# Mutations at the interface of a dUTPase minibinder

A phenylalanine on one helix of the target, dUTPase, marked this binding site, together with tyrosines and an arginine on another helix. The binder was a helical miniprotein of 63 residues.

Target sequence: MELTKLFNAQRQLDEHIEKEHPRQPGEDRLAKKILALHVELGELANEWRGFKFWSRDQKPRTIEHKFERFVDNLGNIEILKNPLLEEYVDNIHFAVSIALDLNVKPEKIAEFIITNVSPKKSIEDKFLYVNKKLVDLYEEIRDRNSANAVYYWVRLFEQLLQLGTILGFSWDEIEAAYFEKNKINHIRQENFY

Starting binder sequence: MMTFREKVDEFERDLAIIERSGEELSPEDIALARRIRQAKDAGIVDDDALIQQGISLLGRFMM

The predicted pose of the binder on its target:
Amino acid sequence: MELTKLFNAQRQLDEHIEKEHPRQPGEDRLAKKILALHVELGELANEWRGFKFWSRDQKPRTIEHKFERFVDNLGNIEILKNPLLEEYVDNIHFAVSIALDLNVKPEKIAEFIITNVSPKKSIEDKFLYVNKKLVDLYEEIRDRNSANAVYYWVRLFEQLLQLGTILGFSWDEIEAAYFEKNKINHIRQENFY
Amino acid sequence: MMTFREKVDEFERDLAIIERSGEELSPEDIALARRIRQAKDAGIVDDDALIQQGISLLGRFMM
Repeated sequence: MELTKLFNAQRQLDEHIEKEHPRQPGEDRLAKKILALHVELGELANEWRGFKFWSRDQKPRTIEHKFERFVDNLGNIEILKNPLLEEYVDNIHFAVSIALDLNVKPEKIAEFIITNVSPKKSIEDKFLYVNKKLVDLYEEIRDRNSANAVYYWVRLFEQLLQLGTILGFSWDEIEAAYFEKNKINHIRQENFY
Repeated sequence: MMTFREKVDEFERDLAIIERSGEELSPEDIALARRIRQAKDAGIVDDDALIQQGISLLGRFMM
């Protein structure tokens, strides 16, 4: 697992967003990123669907068929998307963007990330525990405890990675989907997003 | 939720990474690590203030 590429790509995207959407005086953009990650965790659970005991459709949404039309009249081709993986990497984007605001250095924290998954935790517990670490992080940021904030970011990120493993994703799949979404996000900024 | 023992185990794992890196701990940080290990060995079940001090130590080396 190599984090330096993700941090570099995210820094470029964050700079692009800053150019198109400059911070306002007094804006707490870091708090907004934390709230955005909280929302994205919920959206990930919604694509996972397994908590929806009231529904007959409780399986993760991992395949979506898209059709694109070619200008040269070849007709449509089928493109397969994985909505669960796409939503998962949206969480990764915000987590790394938060890390950049905290001045986290990937080379300093990579060895502290624990990727082993406990066999005794339910996936519901894992979703909720990721949220607990996000709140713990926010409390340290609010209290201006910079060292503690970096510590809790490491715990948050390792829990998010463990969740990805439980959802069935390899690091190679996560990395590829992250960079694909990063390209889309740059294009969105160029189109007055 | 993590128990106090689980939090101390996590702290000791991270501290070992710091020690293997060749980083020198201050006398105060060494004393804190000893207190945390002693609390685990003594069967302490909850000491949030002590764990928060351990977190601050670890965070400084992660910065």

Nothing was measured in a laboratory: all structures and outcomes were computed. Each candidate was made from the working design, the best so far, and compared with it. All mutations were in the binder.

## The C-terminal residue and helix 1

With M63I, predicted binding was unchanged. Met63, at the binder's C-terminus, had rested against the target's Ser146, Ala147 and Val150, and the shorter isoleucine kept only the last two. Elsewhere, binder Ser56 gained a hydrogen bond to target Asn148, while binder Met62 lost target Val154. The starting sequence remained the working design.

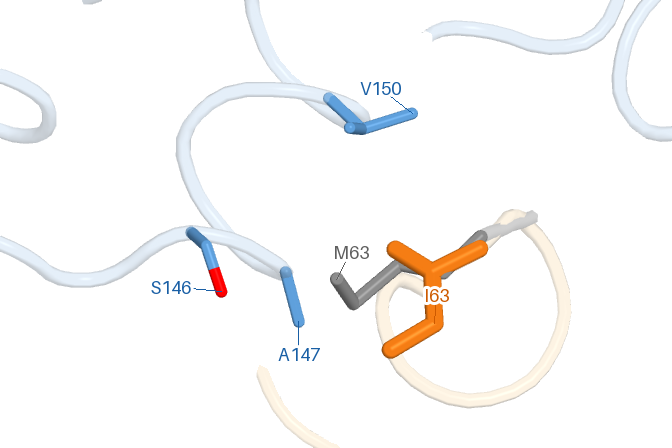
M63I near target Ser146, Ala147 and Val150, with the old side chain gray, the new one orange and target residues blue. In every panel, a dashed line is a polar contact in that particular model; the discussion ignores those that don't recur across predictions.

The next candidate combined E10Q and I17V in helix 1 and ranked higher. Glu10 had formed a salt bridge with the target's Arg155 but also lay near the like-charged Glu158. Neutral glutamine gave up the salt bridge, kept a hydrogen bond to target Tyr151 and added one to Glu158. Valine at 17 touched target Glu111 and Phe112, as isoleucine had. Relief of charge repulsion was a plausible cause, although neither mutation was tested alone. Both were carried forward.

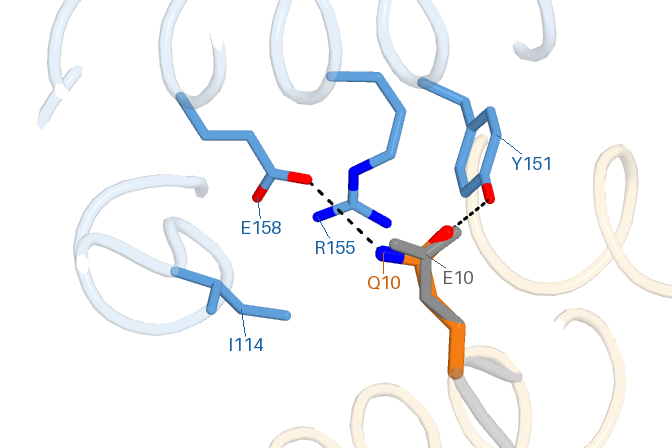
E10Q with target Ile114, Tyr151, Arg155 and Glu158.

M63R was predicted to be harmless. Arginine lost methionine's contact with target Val150 but hydrogen-bonded to Ser146 and, through the backbone, to Lys108. Polar contacts apparently made up for the lost packing without improving on it, and the mutation was not kept.

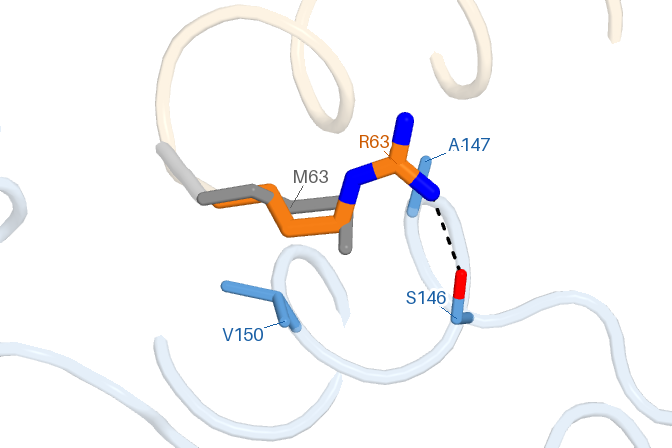
M63R beside target Ser146, Ala147 and Val150.

## Helix 3 and the N-terminus

Predicted binding was improved by L58V in helix 3. Leucine had leaned on the target's Tyr151, whereas valine met both Tyr151 and Phe112. Binder Met62 also picked up target Val150, although binder Gln10 lost its hold on Tyr151 and Arg155. The compact, branched side chain may have let the helix settle more snugly against the aromatic rings. L58V joined the working design.

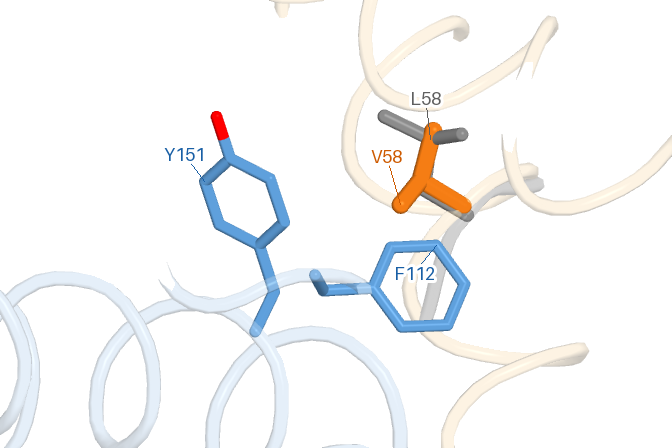
L58V with target Phe112 and Tyr151.

At the next position, G59A made no real difference to the ranking. Glycine had only grazed target Ala147 and Tyr151, and the added methyl group packed against Ala147. Among other shifts, binder Ile55 lost target Asn148 and binder Met63 lost Ser146, which may have offset the gain. Glycine was retained.

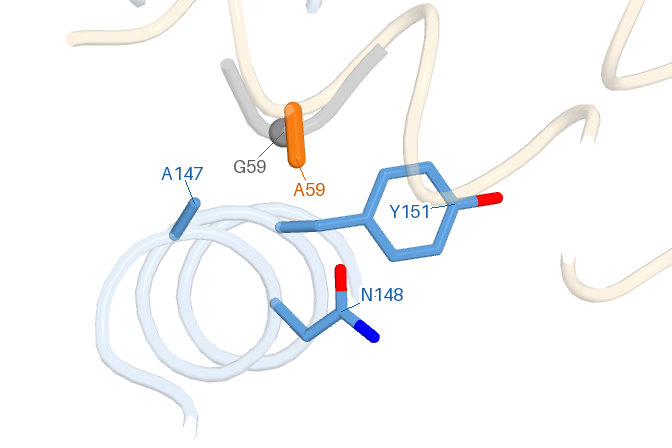
G59A near target Ala147, Asn148 and Tyr151.

M1A and I55K together were expected to hurt. The N-terminal Met1 had lain against the target's Tyr129 and Lys132, where alanine made no lasting contact. Ile55 in helix 3 had packed against target Asn148, Tyr151 and Tyr152; lysine kept both tyrosines and hydrogen-bonded to Tyr152, but lost Asn148. Either the lost methionine packing or a charge placed among aromatic rings could have been responsible. The pair was discarded.

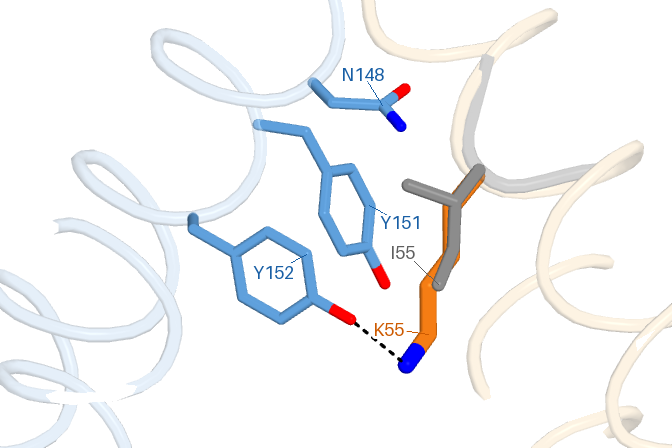
I55K with target Asn148, Tyr151 and Tyr152.

## The target-facing side of helix 1

D14Q was computed to be strongly unfavorable. Asp14 had packed against the target's Phe112 and formed a salt bridge with Arg155. Glutamine still touched Phe112 and hydrogen-bonded to both its backbone and Arg155, while binder Gln10 and Phe11 gained contacts with target Tyr151. These additions did not compensate, which suggested that Arg155 needed a negatively charged partner, particularly with Glu10 already neutralized. Asp14 stayed.

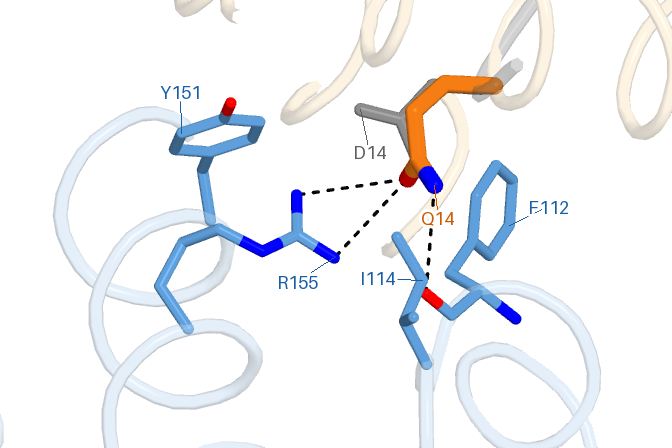
D14Q among target Phe112, Ile114, Tyr151 and Arg155.

The candidate carrying R13K ranked about level with the working design and was not adopted. Arg13 had lain against Ile114 in a target loop, which lysine hardly reached. That contact therefore seemed to contribute little.

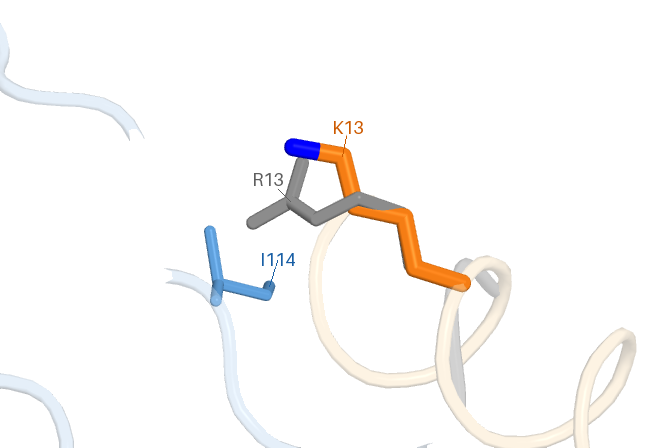
R13K beside target Ile114.

Combining V17R with R20K reduced predicted binding. Arginine at 17 kept valine's contacts with target Glu111 and Phe112 and added a hydrogen bond to the Glu111 backbone. Neither arginine nor lysine at 20 engaged the target steadily. The contacts did not explain the decline, though a long, charged side chain may have suited the edge of Phe112 less well than a nonpolar one. Neither mutation was kept.

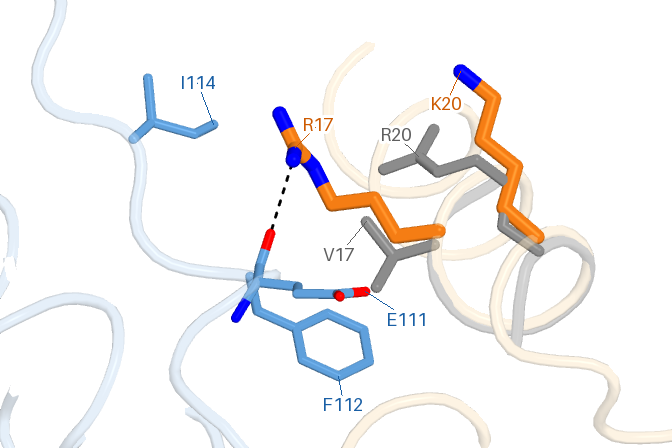
V17R and R20K with target Glu111, Phe112 and Ile114.

## The loops and the rim of the site

M63R, now tried with Val58 present, again left predicted binding unchanged. This time arginine preserved methionine's packing against target Ser146, Ala147 and Val150 and added a hydrogen bond to Ser146. As a chain end, the position may have been free enough to accommodate quite different side chains. The working design kept Met63.

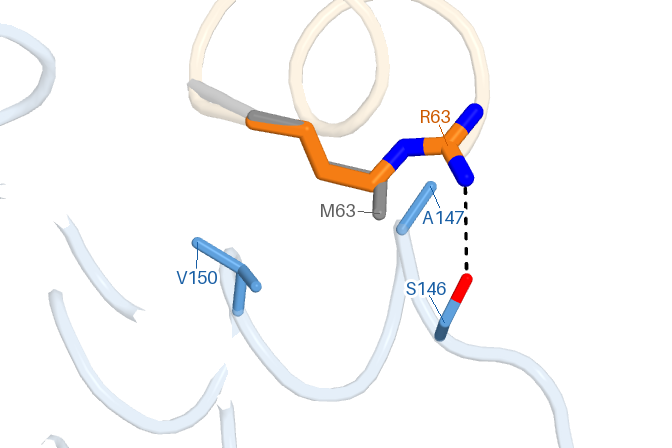
M63R against target Ser146, Ala147 and Val150.

A candidate with E23Q and G59W ranked far lower and was dropped. Glu23, in a binder loop, had formed a salt bridge with the target's Lys108, and glutamine found no steady partner. Tryptophan at 59 packed against target Ala147 and Asn148 and hydrogen-bonded to the Ala147 backbone. However, binder Met63 lost Ser146 and Ala147, and binder Met1 lost target Tyr129. The bulky ring may have displaced the binder, but its effect could not be separated from that of the lost salt bridge.

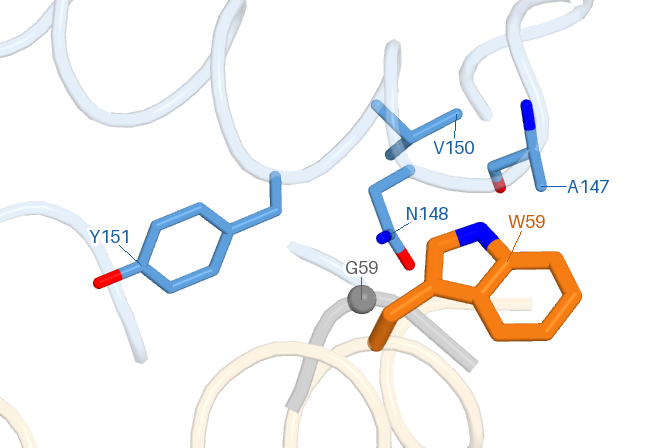
G59W with target Ala147, Asn148, Val150 and Tyr151.

I44V was computed to be neutral. Neither isoleucine nor valine at this binder loop position had a persistent target contact, so removing a methyl group had little at the interface to disturb. Ile44 was retained.

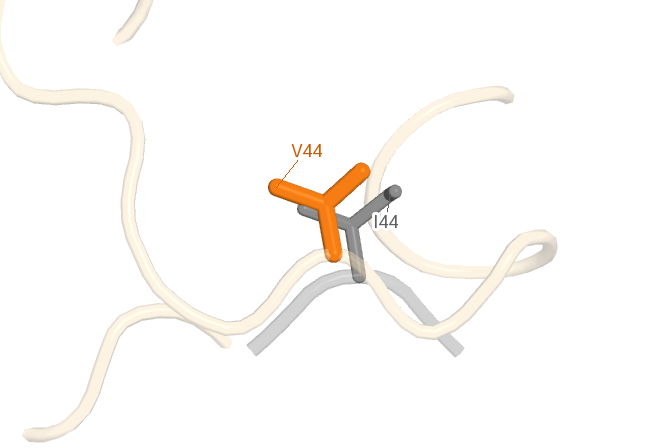
I44V, with no target residue close enough to be drawn.

R20V in helix 1 was expected neither to help nor to hurt, and was not carried forward. Like arginine, valine did not engage the target steadily. This tolerance pointed toward V17R as the likelier cause of the earlier decline with R20K, without proving it.

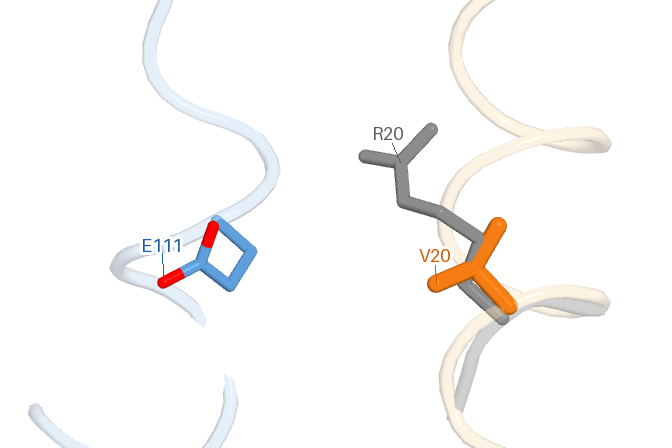
R20V near target Glu111.

## Around the target's Phe112

I18F in helix 1 was predicted to be very harmful. Ile18 had packed against the target's Phe112, but phenylalanine only brushed it, and binder Val58 lost its Phe112 contact as well. The rigid ring probably did not fit the space that isoleucine had filled, loosening the packing from both binder helices. The mutation was rejected.

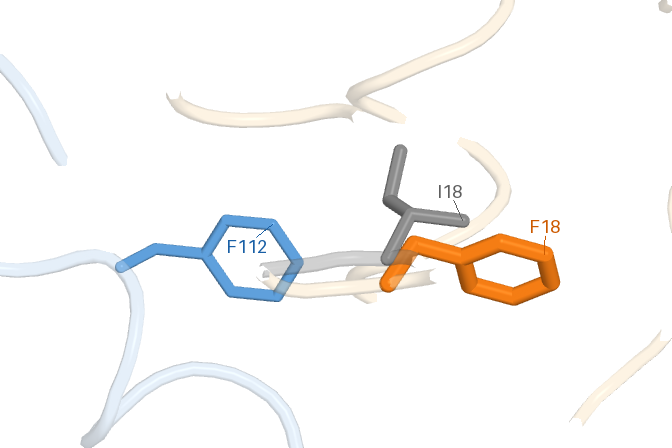
I18F beside target Phe112.

With D14W and M62E together, the candidate ranked much lower. No reliable pose was obtained, so the new contacts were unknown. Tryptophan removed the charge that Asp14 had paired with target Arg155. Glutamate replaced Met62 of helix 3, which had nestled among the target's Ile109, Phe112, Val150, Tyr151 and Val154, where burying a charge would probably be costly. Either change could have disrupted the interface, and neither was kept.

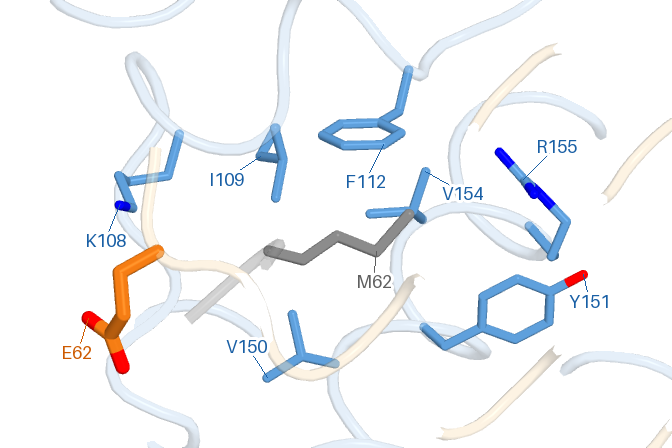
M62E laid onto the earlier design's pose, with target Lys108, Ile109, Phe112, Val150, Tyr151, Val154 and Arg155.

## The interface as a whole

The best design carried E10Q, I17V and L58V. It ranked far above the starting design, and its interface was predicted with confidence.

Final binder sequence: MMTFREKVDQFERDLAVIERSGEELSPEDIALARRIRQAKDAGIVDDDALIQQGISLVGRFMM

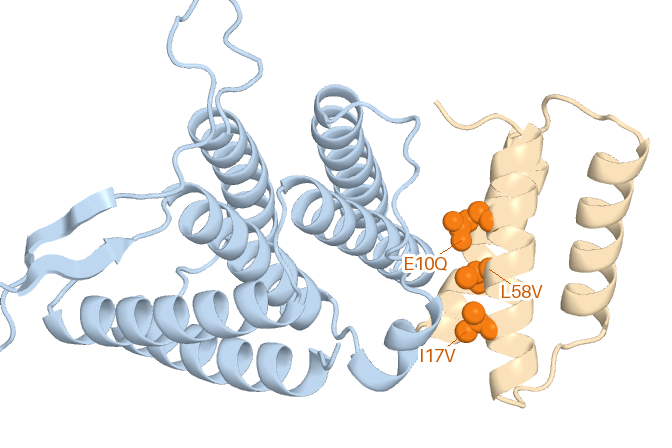
The final complex, with the target pale blue, the binder pale orange and side chains that differ from the start as orange spheres.

The predictions favored nonpolar, non-aromatic side chains around the target's Phe112 and Tyr151: isoleucine at binder position 18, valine at 58 and methionine at 62, flanked by valine at 17 and isoleucine at 55. They also favored aspartate at 14 opposite target Arg155, where hydrogen bonding was a poor substitute for charge. Neutral glutamine at 10, near target Glu158, was favored only as part of a pair with Val17. Binder Met1, against target Tyr129 and Lys132, and Glu23, paired with target Lys108, appeared worth keeping, although neither was tested alone.

Binder positions 13, 20, 44 and 63 tolerated the single mutations tried, and 59 accepted alanine. The clearest changes to avoid were phenylalanine at 18 and loss of the negative charge at 14. On the weaker evidence of paired mutations, the predictions also argued against charged side chains at 17, 55 and 62 and a bulky one at 59.